# A helical minibinder against a DUF924 protein

The starting design was an 87-residue minibinder with four helices, modelled against a DUF924 domain-containing protein from Pseudomonadota.

Target sequence: MFSVMPLVHAEGPGHRERLERVVALAERIAREVPEPLRPLHEFSAGQARGHLDVITRFGRFPHRNPILGRASTPEEEAYLAKGDFVHQRRMP

Starting binder sequence: QLSFEEIEDFAINIFKNIFKKHSDQPSSKEMKEAIKLAKELLKLLEKNDKDGEEALDFIEKQAKNSPFIASFLILVLDIIDQFFDQQ

Co-folded model of the target and the binder:
Amino acid sequence: MFSVMPLVHAEGPGHRERLERVVALAERIAREVPEPLRPLHEFSAGQARGHLDVITRFGRFPHRNPILGRASTPEEEAYLAKGDFVHQRRMP
Amino acid sequence: QLSFEEIEDFAINIFKNIFKKHSDQPSSKEMKEAIKLAKELLKLLEKNDKDGEEALDFIEKQAKNSPFIASFLILVLDIIDQFFDQQ
């Protein structure tokens, strides 16, 4: 059984910088792969950018606050109430 | 309930479906090398790469030499990320 915190979700020092590296890597690969693979990597880059946007806004993932036993700020509550979360989007 | 084999099978099947109707198929050798390196990536992730630095370094290294291999490794990470978010 494989149980690992994905690097995209590993909150802590350096998290934003690692997400920036992930975005850059995914965007580069989308430009360089054979055409059939391009939509897959455009999705991947969009996901990475979406996660980066959340960390840029809040410094953490608000959807994880209940699981981690931490209180949400009013801004995070407004975000959570909207319900359009990058972490719930399906891979194509 | 992810195993290494399940992650690899999902990634392989996604690539097969993407190339299903294309004449320019990846070679068997390229696929075998990509799978071999995906196993190495999975071992790095299991071995307490808590913040993902070693895994990211590994993929960036492969991307310099083969966008195809890096593509497969990124897909492996994306599969893991999807299953994590489903919990």

All structures were predicted, and every effect on binding is a computational judgement of the modelled interface, not a measurement.

Binder helix 4 supplied the longest contact surface, running from target I29 and H41, past L40 and S44, to the loops around H9 and M91. Helix 1 covered target P36 and L37, while helix 3 lay against L25 and formed salt bridges with R21. Each variant was built from, and compared with, the best design so far, called the incumbent. Mutations always refer to the binder.

## 1. Q1R+E53F+D81N

Q1R+E53F+D81N left the modelled interaction about as strong as before and was not kept. F53 gave up a salt bridge with target R21 and lay against E17, R18 and R21. R1 still touched target M1, while N81 retained target V8 and H9 but lost P6. These changes may have been individually minor or may have cancelled out.

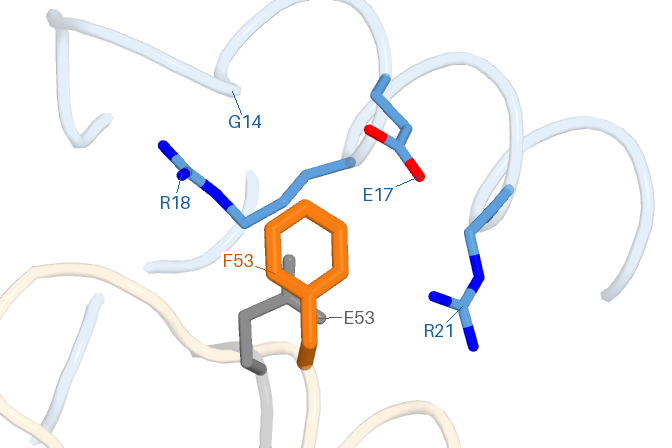
E53F near target G14, E17, R18 and R21, with the old side chain in gray, the new one in orange and target residues in blue. Dashes in these pictures mark polar contacts in a single prediction; some don't hold up in repeat predictions, and the text doesn't count them.

## 2. K20E

K20E made no appreciable difference to the score, so the incumbent stayed. Neither side chain made lasting contact with the target, which probably explains why reversing the charge was tolerated.

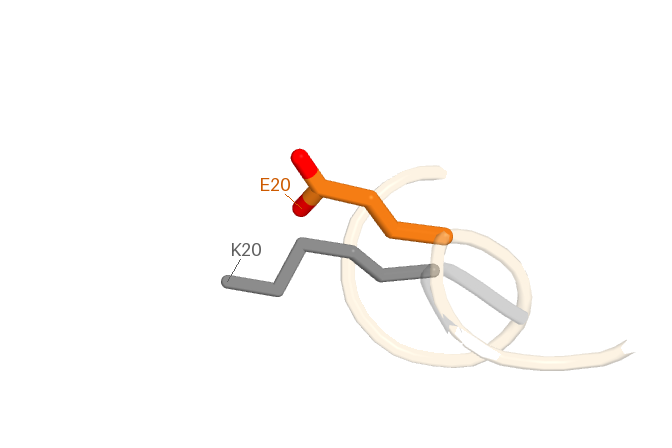
K20E, with no target residue close enough to be drawn.

## 3. L2I+I74R+D85Y

L2I+I74R+D85Y was predicted to destabilize the complex and was discarded. R74 lost target L25 and placed a charge beside hydrophobic I29. Y85 reached target M5 but gave up the hydrogen bond to H9 and the contact with H87. Either could have been costly, whereas position 2 had little contact to lose.

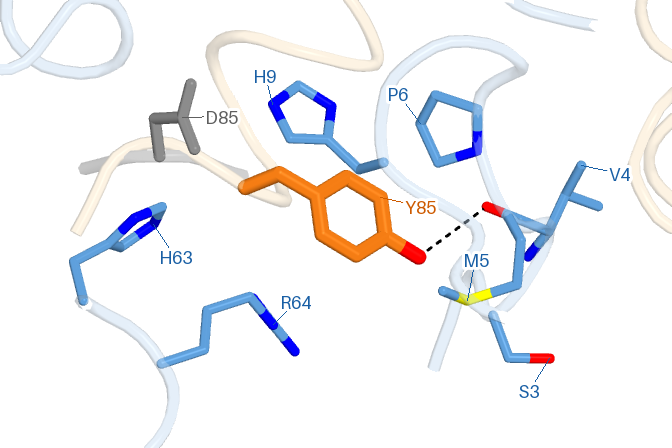
D85Y with target S3, V4, M5, P6, H9, H63 and R64.

## 4. D51T

With D51T, the modelled interface neither improved nor deteriorated, and the incumbent remained. Threonine preserved the backbone hydrogen bond to target R18 but could not form the salt bridge, suggesting that this charge pair contributed little.

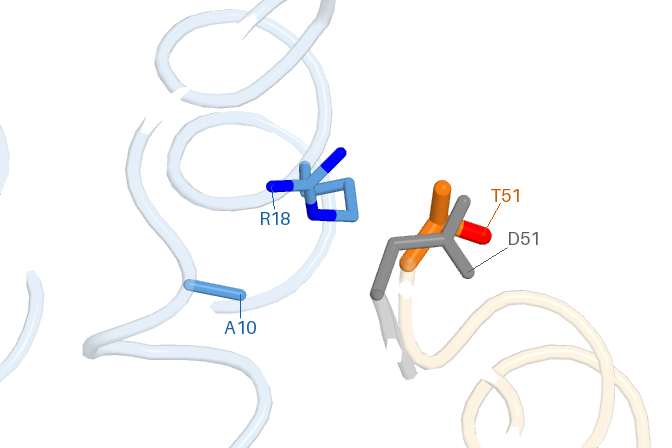
D51T beside target A10 and R18.

## 5. F19I+D81F+Q82D

The modelled interaction grew weaker with F19I+D81F+Q82D, which was dropped. The smaller I19 held target L37 but lost P36, and F81 exchanged target P6 and H9 for L7. D82 lost glutamine's hydrogen bond to the target R89 backbone, along with its contacts with R90 and M91. With three sites disturbed, no single cause could be assigned.

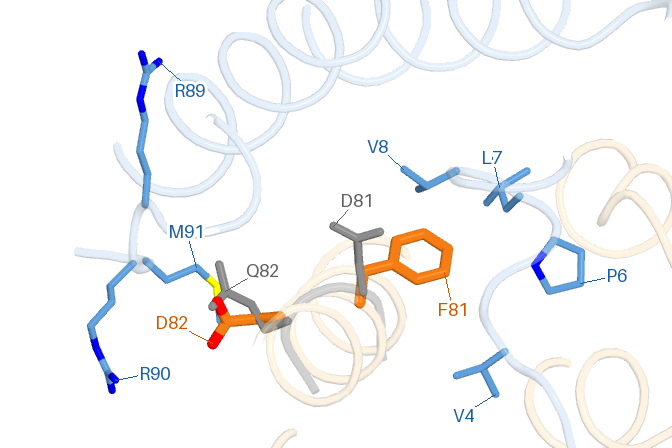
D81F and Q82D with target V4, P6, L7, V8, R89, R90 and M91.

## 6. F4L

F4L scored about level with the incumbent and did not replace it. Leucine rested against target F2 as phenylalanine had, so an aromatic ring appeared unnecessary here.

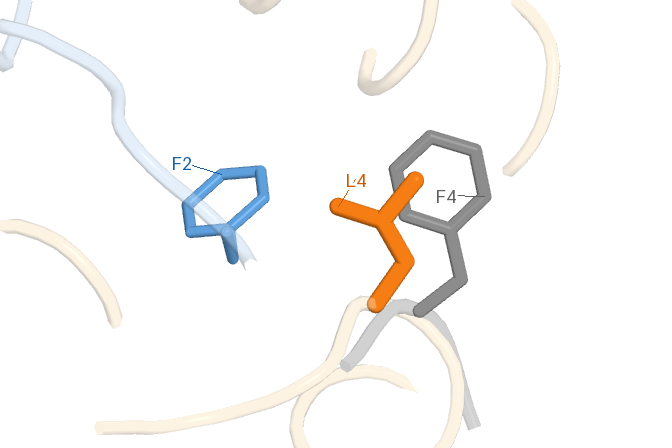
F4L next to target F2.

## 7. L56Y+L75M+D78L

L56Y+L75M+D78L was inferior by the score and was set aside. The larger Y56 traded target R21 for L7 and L25, while M75 kept target L40 but lost M91. L78 replaced a hydrogen bond to target S44 with packing against F43, S44 and M91. Two backbone hydrogen bonds, to target R18 and R28, also disappeared. The combination obscured each mutation's share.

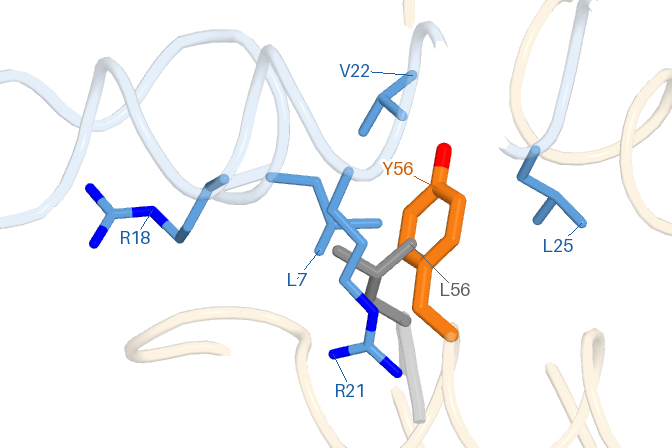
L56Y among target L7, R18, R21, V22 and L25.

## 8. D78L

D78L alone improved the modelled interface and became the incumbent. Aspartate had hydrogen-bonded to target S44; leucine instead nestled against F43, S44 and M91, and binder I14 also gained contact with target M91. Burying a carboxylate beside greasy residues carries a desolvation cost, which one hydrogen bond probably did not repay. The setback in variant 7 therefore likely arose from the accompanying mutations.

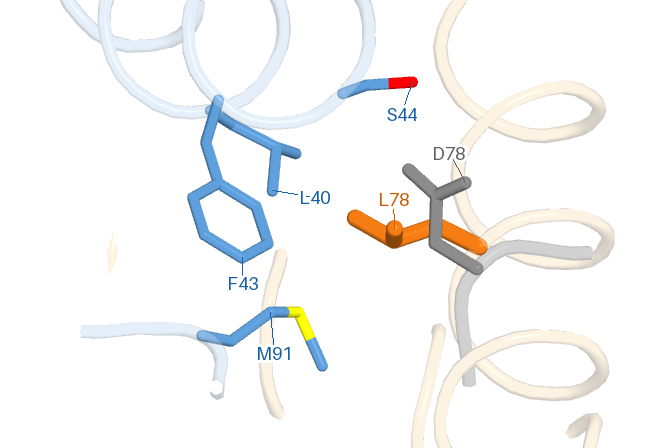
D78L with target L40, F43, S44 and M91.

## 9. I79Q

I79Q was predicted to destabilize the complex severely and was rejected. Glutamine made steadier contact with target M91 than isoleucine had, but binder A63 lost its backbone hydrogen bond to target R28, and binder I74 lost target H41. The local contacts did not explain so large a penalty.

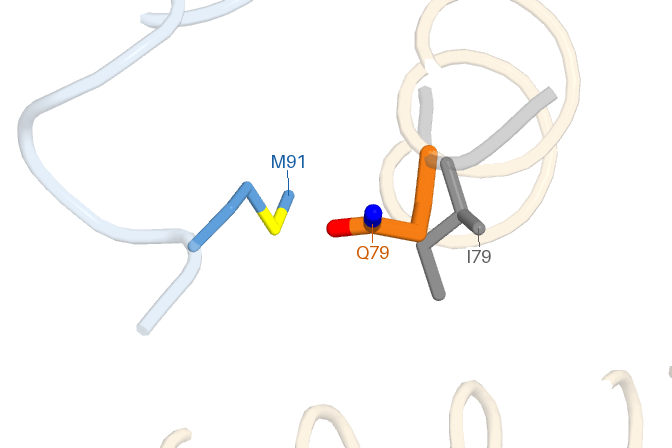
I79Q near target M91, with the old binder laid onto the new pose.

## 10. L75M

L75M weakened the modelled interaction, leaving the incumbent in place. Both residues touched target L40, so the contacts offered little explanation. Branched leucine may have fitted better than flexible methionine, a preference that could also have contributed to variant 7.

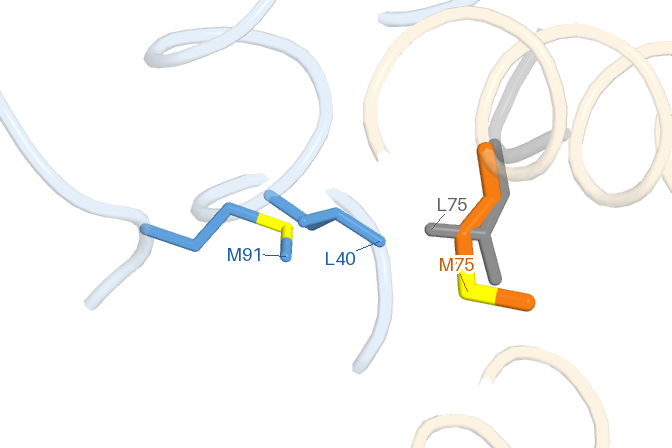
L75M beside target L40 and M91.

## 11. K50M+P67I+F84V

K50M+P67I+F84V was superior by the score and took over as incumbent, retaining D78L. M50 formed a backbone hydrogen bond to target R18 as binder D51 lost its own. Proline 67 had touched only target E32, whereas isoleucine also reached I29 and V33. The smaller V84 kept target H9 and released P6 and R64. Added hydrophobic packing at position 67 was a plausible benefit, but none of the three was tested alone.

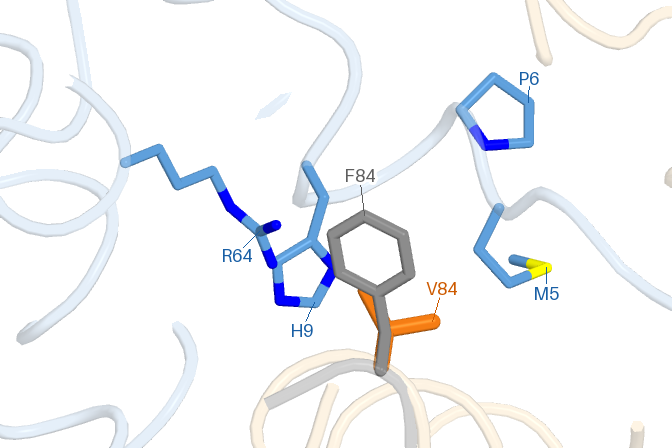
F84V with target M5, P6, H9 and R64.

## 12. K64E+S71A+Q86N

The modelled interface deteriorated sharply with K64E+S71A+Q86N, which was not adopted. A71 lacked serine's hydroxyl, although its backbone hydrogen-bonded to target H41, and binder I67 lost target V33. Position 64 had no lasting target contact, and position 86 only grazed the target. The missing hydroxyl was one possible cause, but an indirect effect of the charge reversal could not be excluded.

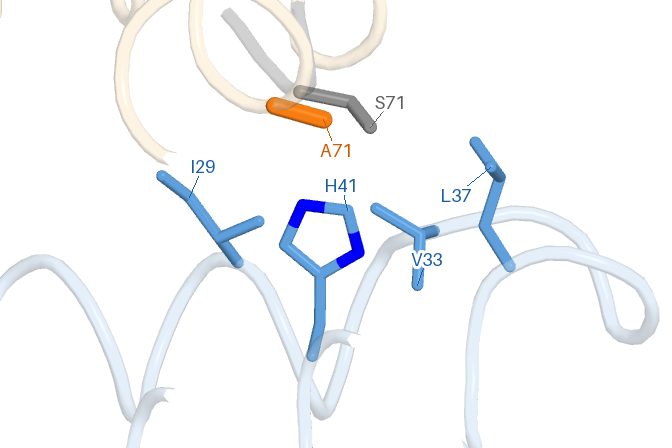
S71A among target I29, V33, L37 and H41.

## 13. F68Y+I80M+D81L

F68Y+I80M+D81L was expected to hurt binding and was not carried forward. Y68 kept target P34 and L37, and M80 kept target F2 and M5. L81 exchanged target H9 for H51. Both hydrophobic replacements of D81 thus lost H9 and appeared in inferior variants, while asparagine kept it in a neutral one. This suggested a polar preference, though other mutations were always present.

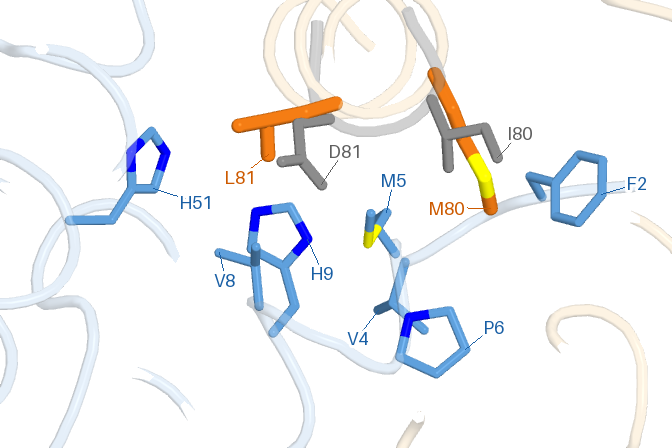
D81L and I80M with target F2, V4, M5, P6, V8, H9 and H51.

## 14. L2K+K64E+L78Q

L2K+K64E+L78Q made the modelled interaction much weaker, and the incumbent stood. Q78 restored a hydrogen bond to target S44 but surrendered F43 and M91, consistent with a hydrophobic preference here. K2 lost a backbone hydrogen bond with target F2, and E64 only brushed target R28. Because K64E also appeared in variant 12, it remained a suspect.

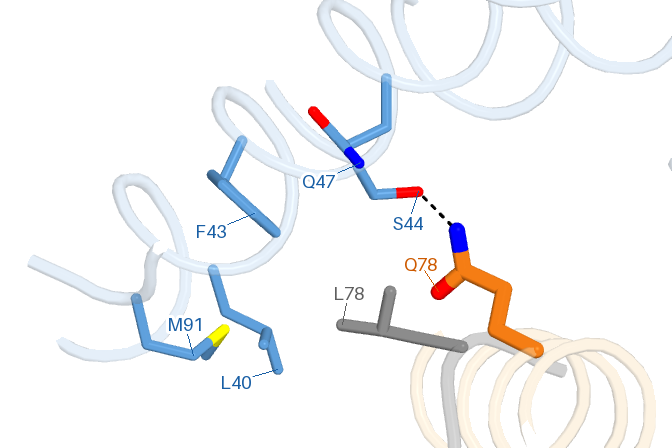
L78Q with target L40, F43, S44, Q47 and M91.

## 15. S71D

S71D was far inferior by the score and was discarded. Aspartate still hydrogen-bonded to target H41, but also pressed against I29 and V33. The binder shifted, with its F15 losing target L37 and its F19 losing P36. This largely hydrophobic pocket apparently accommodated a small hydroxyl much better than a bulkier, charged group.

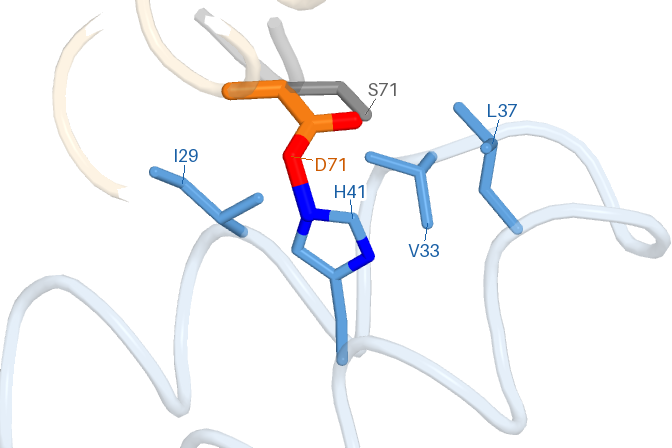
S71D among target I29, V33, L37 and H41.

## 16. E46A+I59L+I79Q

E46A+I59L+I79Q had essentially no predicted effect on binding and was not kept. A46 still met target F2, L59 still met target L25, and Q79 made no sustained target contact. The severe penalty from I79Q in variant 9 did not recur. Either the accompanying mutations or the newer incumbent may have offset it.

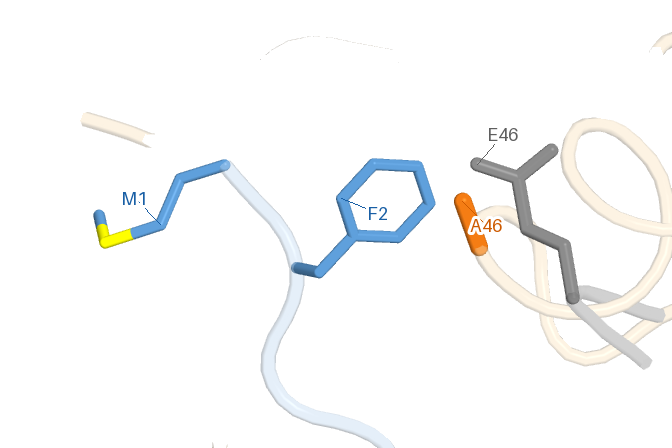
E46A beside target M1 and F2.

## 17. Q25Y

Q25Y left the modelled interface about as good as before, and the incumbent was retained. Tyrosine reached target P34, which glutamine had not, but binder I14 lost target M91 and binder I74 lost target H41. An extra peripheral contact brought no evident net gain.

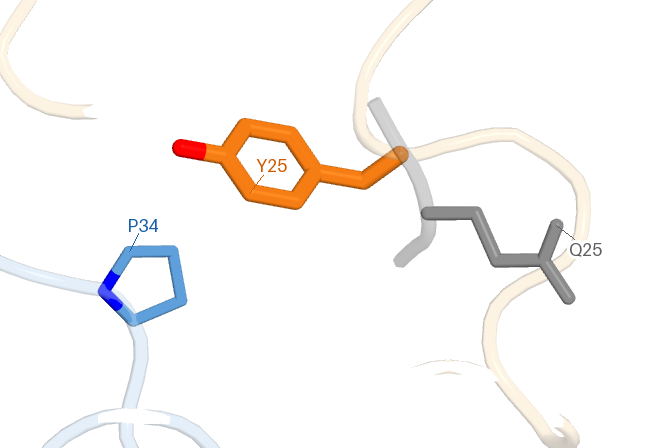
Q25Y near target P34.

## 18. I74F

I74F was expected to hurt binding greatly and was rejected. Phenylalanine kept target L25 and added V22, A26 and I29, but lost H41, while binder L78 lost target F43. The ring touched more residues yet was probably too bulky to let helix 4 sit properly. Together with I74R in variant 3, this pointed toward a compact aliphatic residue.

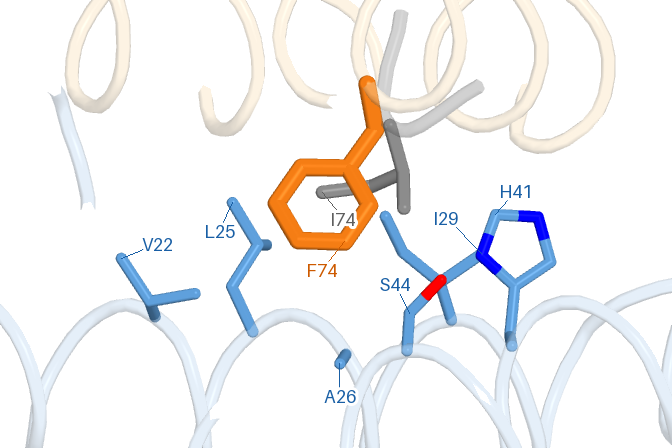
I74F with target V22, L25, A26, I29, H41 and S44.

## What the target favors

The best design was variant 11, carrying K50M+P67I+D78L+F84V. It was superior to the start by the score, and its interface was predicted with confidence.

Final binder sequence: QLSFEEIEDFAINIFKNIFKKHSDQPSSKEMKEAIKLAKELLKLLEKNDMDGEEALDFIEKQAKNSIFIASFLILVLLIIDQFVDQQ

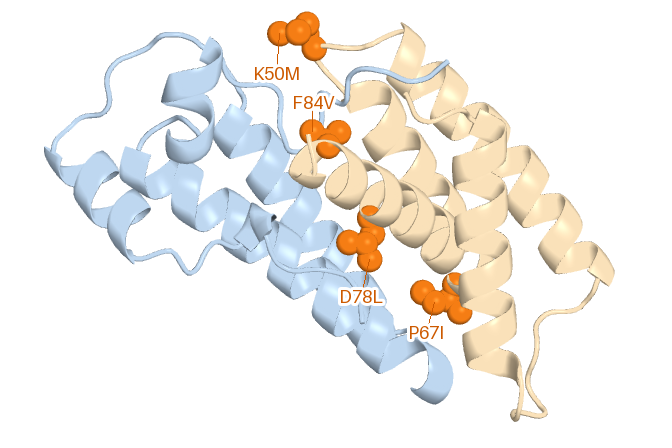
The final complex, with the target in pale blue, the binder in pale orange and side chains that differ from the start as orange spheres.

The predictions favored close-fitting hydrophobic residues along binder helix 4. The clearest gain came from leucine at 78, against target F43, S44 and M91. Leucine was preferred at 75 against target L40, isoleucine at 74 against target L25 and H41, and small, uncharged serine at 71 beside target H41. Isoleucine at 67, over target I29 and V33, was supported only as part of a combination.

Around this core, the favored design covered target P36 and L37 with binder I18 and F19, and paired acidic helix 3 residues with target R21. It also kept polar D81, Q82 and D85 near the target's terminal loops, though their individual value was untested.

The predictions argued against aspartate at 71, an aromatic ring at 74, methionine at 75 and polar residues at 78. K64E and I79Q warranted caution, while the substitutions tried at 4, 20, 25 and 51 mattered little.